User: My target is a DUF2187 domain-containing protein from Brevibacillus, possibly just one domain of it, and my binder is an 84-residue minibinder.

Target: MDIFYNTNFKERNGQITECEVQKFEHGVKTQSVTLKVGTICKMETSKRAESESQFREGTIEEFIRDNIGNPMWAAIRFFDTNRVMRVELITLI

Starting binder: QELTPEEREALSRVARAVFDAVSRAGGAEELRREIREAARILIREEGISKEEVVRLAERFLKHFKDTNQMARGTRLLIQFAEEL

Predicted structure:
């Protein structure tokens, strides 16, 4: 399967304010999500011992660039712990 | 609107070529060399006409903001394909 991801982004004063995370399959964009500072994200956890999917929610506080300047992570403040963690953008699509 | 199977395969090859070149290139000069070689391979070795490469790349380009490296790579592909 020929799959790759790309992120478009907008910025203001050097800070990224919005990202569009794009998934391509065979050259076609098959999924995308637009994320902004303040977006509430829902993430599935790895706990599978229970009968239902487990997930966490949090708010995006900022986007974090990789070493070449492309957005790669969101810093998310999780509601349950009130702690900020770095989450890869491709996991939020 | 809908692409033929041949067009879908060609689009897949065009998109992969740009993505790989953008991912490998460490700077603008290397990107130009990588995309020039990609154009040559797509047209002369894989047999996709330059007109089809240009048309498919123009469709692909619409997904990217102008400042995105994928946009830069795709525009270079169009340029080099037209030069062949």
């Amino acid at each position: 399967m020929d799959i790759f991801y790309n992120t478009n982004f907008k910025e203001r004063n050097g800070q990224i304010t919005e990202c569009e995370v794009q998934k391509f399959e065979h050259g076609v964009k098959t999924q995308s999500v637009t994320l902004k500072v303040g977006t509430i994200c829902k993430m599935e956890t790895s706990k599978r011992a229970e009968s239902e999917s487990q997930f966490r929610e949090g708010t995006i506080e900022e986007f974090i660039r990789d070493n070449i300047g492309n957005p790669m992570w969101a810093a998310i403040r999780f509601f349950d712990t009130n702690r900020v963690m770095r989450v890869e953008l491709i996991t939020l699509i | 609107q809908e692409l033929t199977p041949e067009e879908r395969e060609a689009l897949s090859r065009v998109a992969r070529a740009v993505f790989d070149a953008v991912s490998r290139a460490g700077g603008a000069e290397e990107l130009r060399r990588e995309i020039r070689e990609a154009a040559r391979i797509l047209i002369r070795e894989e047999g996709i006409s330059k007109e089809e490469v240009v048309r498919l790349a123009e469709r692909f380009l619409k997904h990217f903001k102008d400042t995105n490296q994928m946009a830069r790579g795709t525009r270079l592909l169009i340029q080099f394909a037209e030069e062949l």

What does the site look like?

Expert: It is mostly strands with adjoining loops. The target offers aromatic rings at Phe4 and Phe24, an acidic Asp2, and a largely polar stretch from Asn6 to Lys10. The binder meets it with helices 1, 3 and 4 and the loop joining the latter two. All structures and binding effects here are computed; none of these binders has been made or measured.

User: Call the best design so far the template. In the first trial, is R8E/L11F/F60Y an improvement or a regression?

Expert: A large predicted regression. In the template, binder Arg8 grazes target His26, Leu11 rests on target Gly27, and Phe60 lies against target Phe4 and Phe24. The variant has no reliable placement. Bulkier side chains may crowd the site, but their effect cannot be separated from the charge reversal.

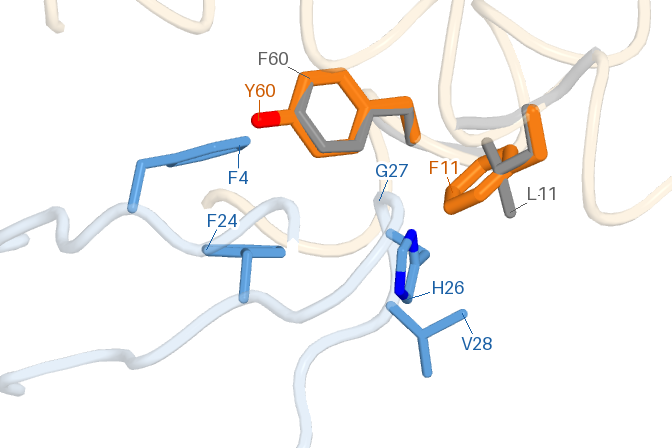
L11F/F60Y on the template's pose, with old side chains gray, new ones orange, and target Phe4, Phe24, His26 and Gly27 blue. Only one of the repeated predictions is pictured each time, with dashes for its possible hydrogen bonds; the text follows the consensus of the predictions, so the two can differ.

User: Is F64A worth synthesizing if I want tighter binding?

Expert: No, it is predicted to bind far worse. Binder Phe64 reaches from the loop to target Asn6 and Phe24. Alanine removes the ring, probably leaving a gap there, and no dependable complex emerges.

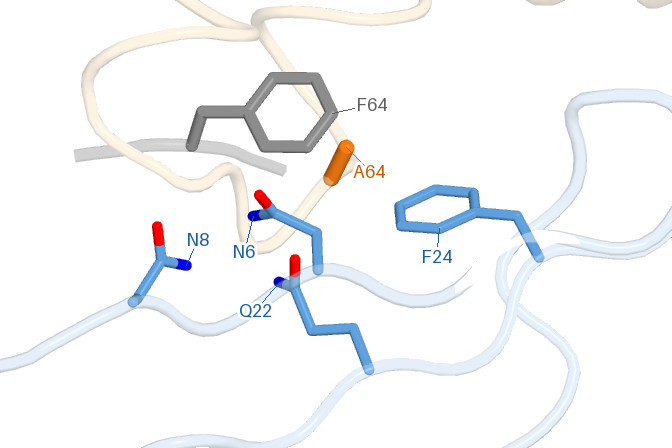
F64A overlaid on the template's pose, near target Asn6 and Phe24.

User: Is F60L a stronger binder than the template?

Expert: Yes, it is predicted to be stronger, and it becomes the template. On binder helix 3, Phe60 presses against target Phe4 and Phe24, whereas Leu60 only brushes target Phe24 and Gly27. Leucine keeps the position hydrophobic, but its lighter contacts do not explain the gain.

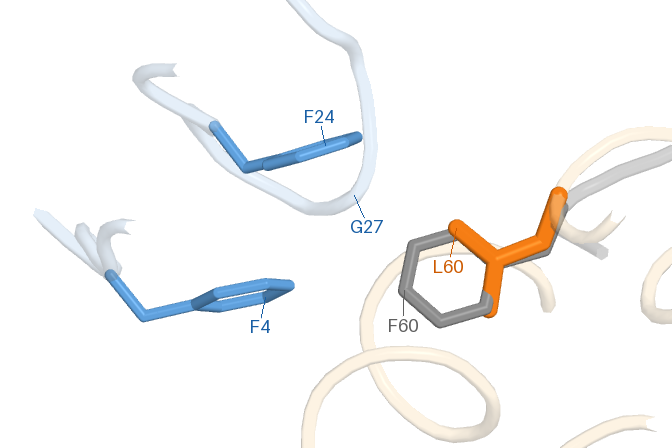
F60L beside target Phe4, Phe24 and Gly27.

User: Does S12L/F19V/N68S improve binding or set it back?

Expert: It sets predicted binding far back, leaving the pose uncertain. Binder Ser12 hydrogen-bonds to target Asp2 and touches His26, while binder Phe19 meets target Phe4. Binder Asn68 hydrogen-bonds to target Asn6, Asn8 and the Thr7 backbone. Leucine lacks the hydroxyl, and valine and serine shorten the reach, so any of these mutations could contribute.

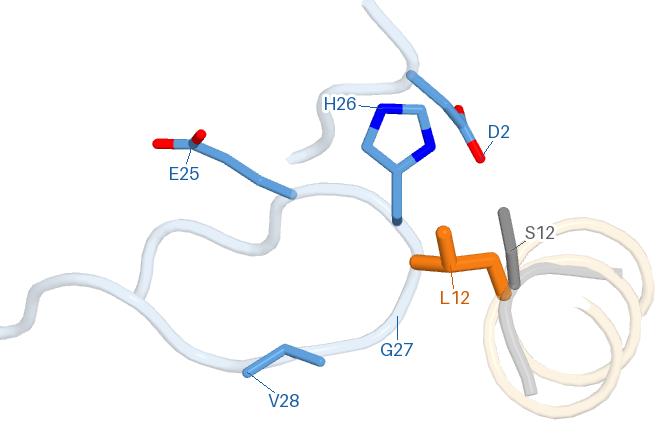
S12L on the template's pose, near target Asp2 and His26.

User: Would F19H be worth making for tighter binding?

Expert: No, the prediction is much weaker binding, with no settled pose. Phe19 on binder helix 1 sits against target Phe4. Histidine keeps a ring, but a smaller, more polar one that probably suits this hydrophobic partner less well.

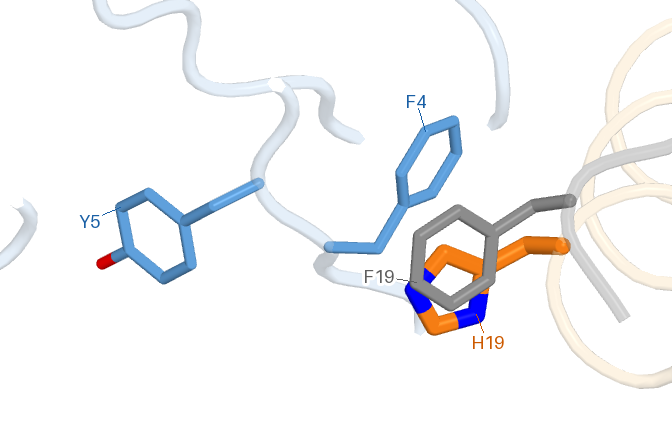
F19H with target Phe4 and Tyr5.

User: Does T67N bind more strongly than the template?

Expert: No, it is modelled as far weaker on this template. Thr67, in the binder loop, makes no lasting target contact, and the variant cannot be placed with confidence. The contacts leave this loss unexplained.

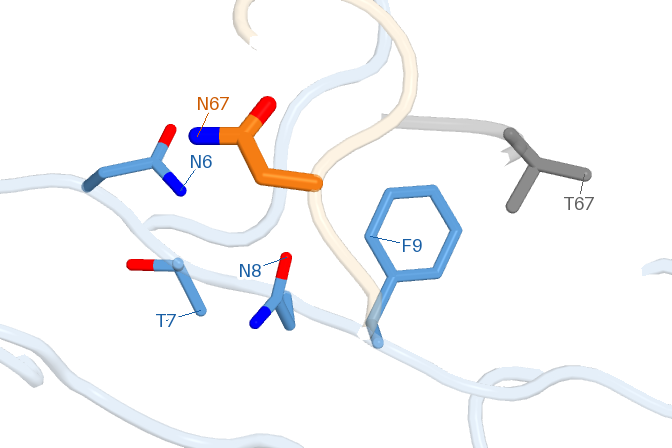
T67N on the template's pose, alongside target Asn6 through Phe9.

User: Is R16M/H63F/K65G an improvement or a regression?

Expert: A large computed regression, without a trustworthy pose. Binder Arg16 forms a salt bridge with target Asp2 and a hydrogen bond to the Ile3 backbone, which methionine cannot reproduce. Binder His63 lies against target Phe24 and Lys29, its backbone bonding to target Asn8 and Gln22. Binder Lys65 also bonds through its backbone to target Asn8 and touches Lys10. Phenylalanine and glycine might disturb that backbone geometry, but no mutation is isolated.

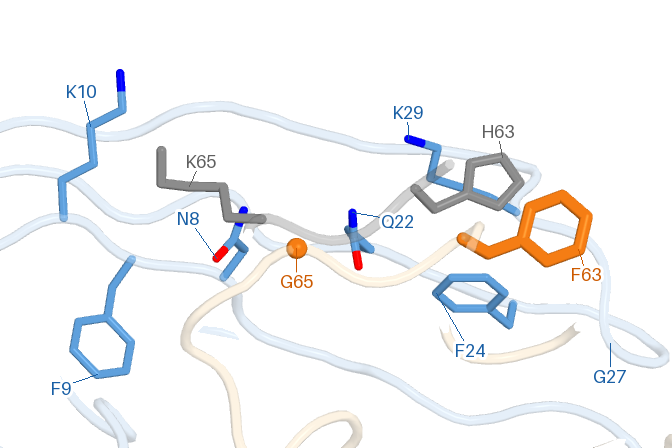
H63F/K65G among target Asn8, Lys10, Gln22, Phe24 and Lys29.

User: Should I synthesize F64Y/K65R/M70S to get tighter binding?

Expert: No, it is expected to bind far worse, and its placement is unresolved. Tyrosine adds a hydroxyl where binder Phe64 meets target Asn6 and Phe24. Arginine enlarges the positive group near target Lys10, and serine removes the hydrophobic reach of binder Met70 toward target Phe4. Each is a plausible cost.

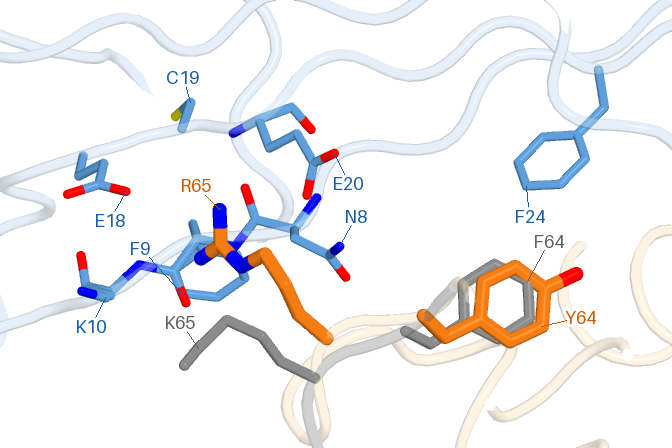
F64Y/K65R on the template's pose, near target Asn8, Lys10 and Phe24.

User: Is L11Y a stronger binder?

Expert: No, it is predicted to be much weaker, with no clear pose. Leu11 on binder helix 1 rests on target Gly27. Glycine has no side chain, so this packing is directly against backbone, which may leave too little room for tyrosine.

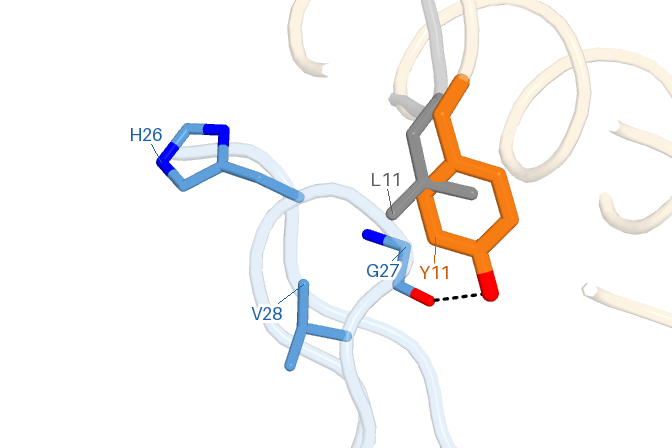
L11Y beside target His26, Gly27 and Val28.

User: Is R8M a step forward or back for binding?

Expert: A long step back in the predictions, which give no reliable complex. Arg8 on binder helix 1 only skims target His26, too little to explain the loss. Its charge or polarity may matter, which would also fit the earlier variant containing R8E.

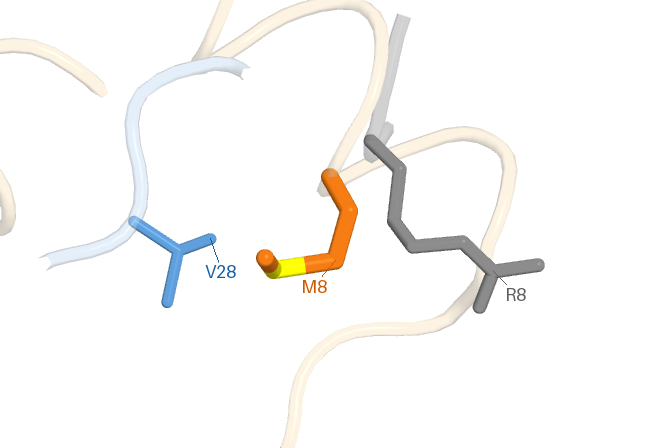
R8M overlaid on the template's pose, with target Val28.

User: Is L11F/F19L/N68T worth synthesizing for tighter binding?

Expert: No, its computed binding is far worse and its pose uncertain. The binder gains bulk facing target Gly27 and loses the ring facing target Phe4. It also gives up the Asn68 amide, whose bonds to target Asn6, Thr7 and Asn8 the shorter threonine probably cannot match. The blame cannot be apportioned from this trial.

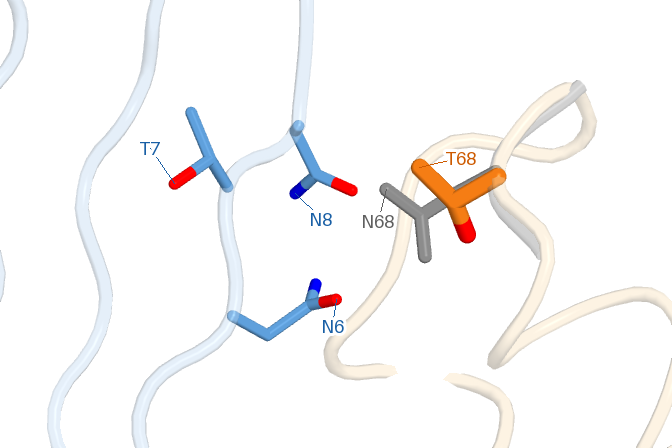
N68T on the template's pose, beside target Asn6, Thr7 and Asn8.

User: Is L11Q/S12Y/R16I stronger than the template?

Expert: No, far weaker by prediction, with no dependable placement. On binder helix 1, glutamine makes the partner of target Gly27 polar, tyrosine replaces the small serine bonded to target Asp2, and isoleucine removes the salt bridge to that aspartate. Losing the pairing with Asp2 is one plausible cause.

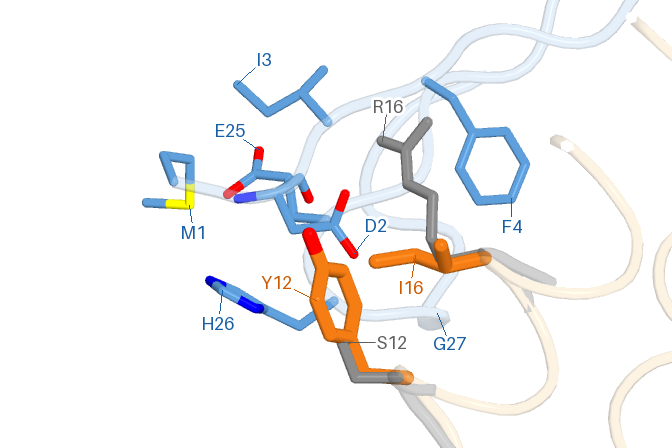
S12Y/R16I on the template's pose, near target Asp2, Ile3 and His26.

User: In terms of binding, is L60F/T67N/Q69R an improvement or a regression?

Expert: A large predicted improvement, and it becomes the template. Binder Phe60 regains its packing against target Phe4 and Phe24. Binder Thr67 and Gln69 have no steady partners, but their replacements do: Asn67 lies against target Phe9 and hydrogen-bonds to its backbone, and Arg69, on helix 4, leans on target Ile68. Meanwhile, binder Met70 loses contact with target Phe4.

The broader interface may explain the gain, since an amide suits exposed strand backbone and arginine's long stem can cover a hydrophobic side chain. Yet T67N alone fares far worse with Leu60, and Leu60 beats Phe60 in the starting binder. The mutations apparently depend on context, and Q69R has no trial of its own, so none earns sole credit.

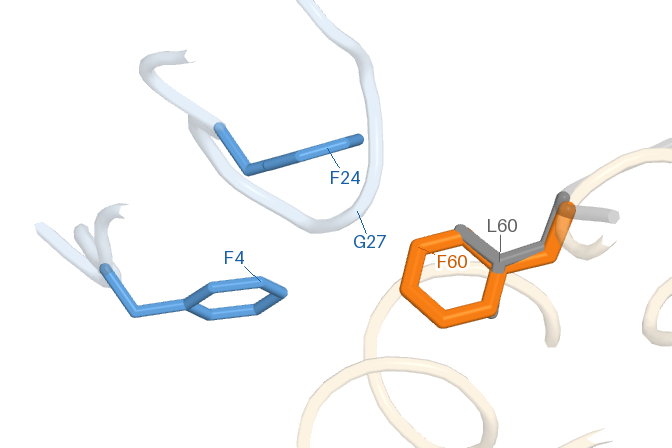
L60F with target Phe4, Phe24 and Gly27.

User: Would F19N/F60R/K65P be worth making for tighter binding?

Expert: No, it is predicted to bind far worse and has no convincing pose. Binder Phe19 and Phe60 cover the target's Phe4 and Phe24 patch, where polar asparagine and charged arginine probably fit poorly. Proline also constrains the binder loop where its backbone bonds to target Asn8.

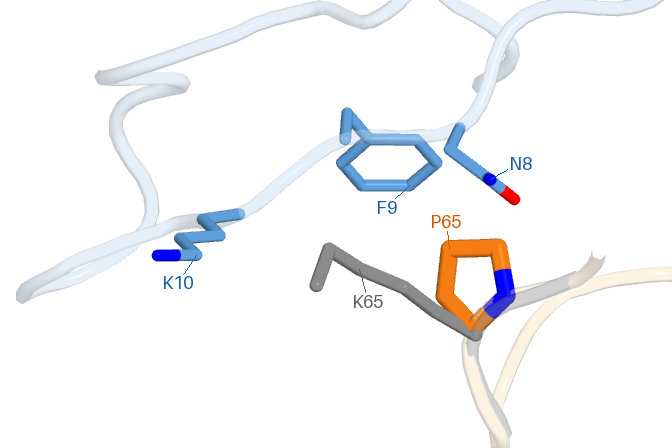
K65P on the template's pose, near target Asn8, Phe9 and Lys10.

User: Is F19M/F64W/K65G a stronger binder?

Expert: No, it is modelled as much weaker, with its placement in doubt. Methionine removes the ring facing target Phe4, tryptophan enlarges the one facing target Asn6 and Phe24, and glycine removes the side chain lying along target Asn8 and Lys10. Hydrophobicity without a matching shape may be insufficient, though a looser loop could also be responsible.

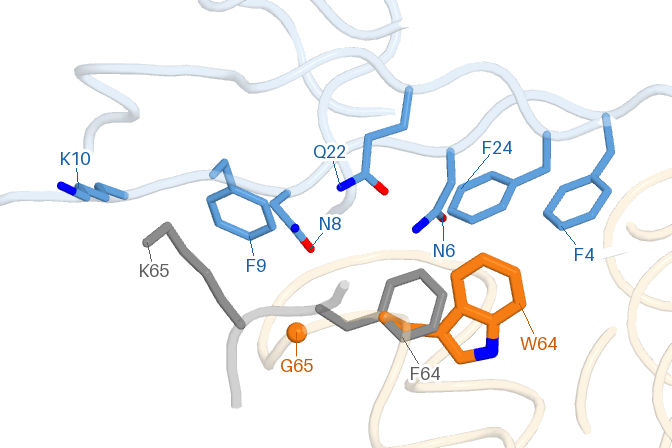
F64W/K65G among target Asn6, Asn8, Lys10 and Phe24.

User: Is E83Q an improvement or a regression?

Expert: Neither; its predicted binding is on par, and the template stays. Near the end of binder helix 4, neither Glu83 nor Gln83 holds a target contact, so this charge seems to matter little.

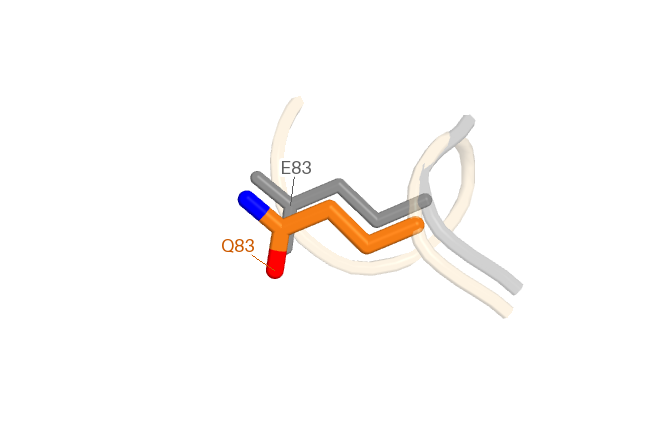
E83Q, with no target residue near enough to draw.

User: Is F19H/K65P/L77A worth synthesizing if affinity is my goal?

Expert: No, it is expected to bind worse, though it keeps a defined pose. Binder His19 still meets target Phe4, which binder Arg16 now touches too. Pro65 stays against target Asn8 but loses the backbone hydrogen bond, along with the packing and like-charge proximity to target Lys10. Neither Leu77 nor Ala77 on binder helix 4 steadily contacts the target. The lost bond, the more polar ring or altered packing within the binder could each contribute.

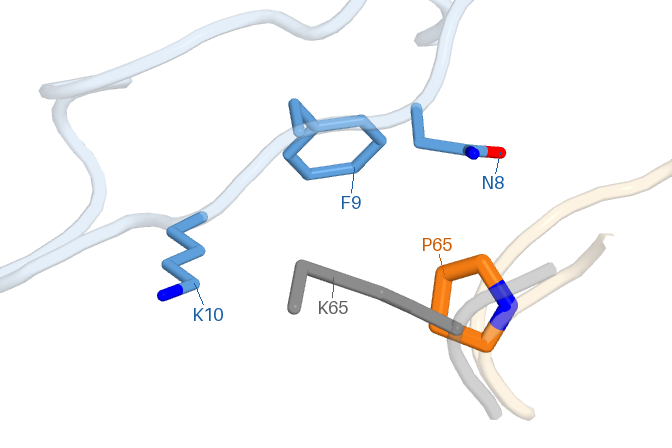
K65P beside target Asn8, Phe9 and Lys10.

User: Is F19L stronger than the template?

Expert: No, it is predicted to be far weaker, with no reliable pose. Leucine is hydrophobic but lacks the flat face that binder Phe19 offers target Phe4. Together with F19H, this suggests that both aromatic shape and nonpolar character matter here.

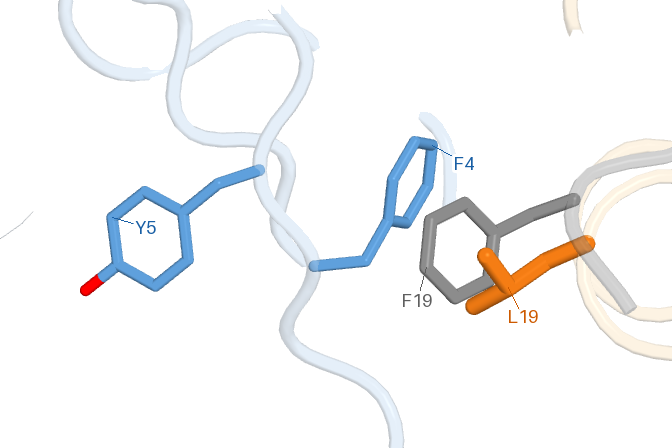
F19L with target Phe4 and Tyr5.

User: Which design comes out best overall?

Expert: The one from the L60F/T67N/Q69R trial, predicted to bind far better than the start and with a confidently modelled interface. Because position 60 returns to phenylalanine, its net mutations are T67N/Q69R.

Final binder: QELTPEEREALSRVARAVFDAVSRAGGAEELRREIREAARILIREEGISKEEVVRLAERFLKHFKDNNRMARGTRLLIQFAEEL

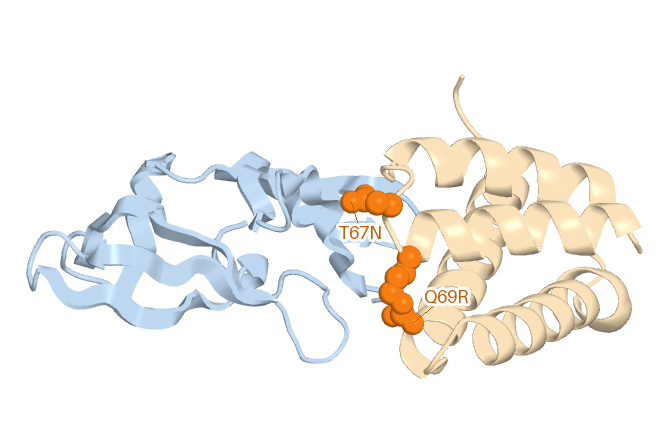
The whole final complex, with the target pale blue, the binder pale orange and the T67N/Q69R side chains as orange spheres.

User: What does this target want from a binder?

Expert: The predictions favor hydrophobic cover for target Phe4 and Phe24, supplied by binder Phe19, Phe60 and Phe64, with leucine also suiting position 60 in the starting context. On binder helix 1, they favor Leu11 and small Ala15 against target Gly27, and the Ser12 hydroxyl and Arg16 charge facing target Asp2.

Along target Asn6 to Phe9, they favor hydrogen bonds from the backbone of binder His63 and Lys65 and the amide of binder Asn68. Binder Asn67 extends that network when accompanied by Phe60 and Arg69, the latter reaching target Ile68.

They disfavor replacing binder Phe19, trimming Phe64 to alanine, enlarging Leu11 to tyrosine and swapping Arg8 for methionine. Glycine or proline at binder position 65 also looks risky, though that evidence comes only from combined mutations.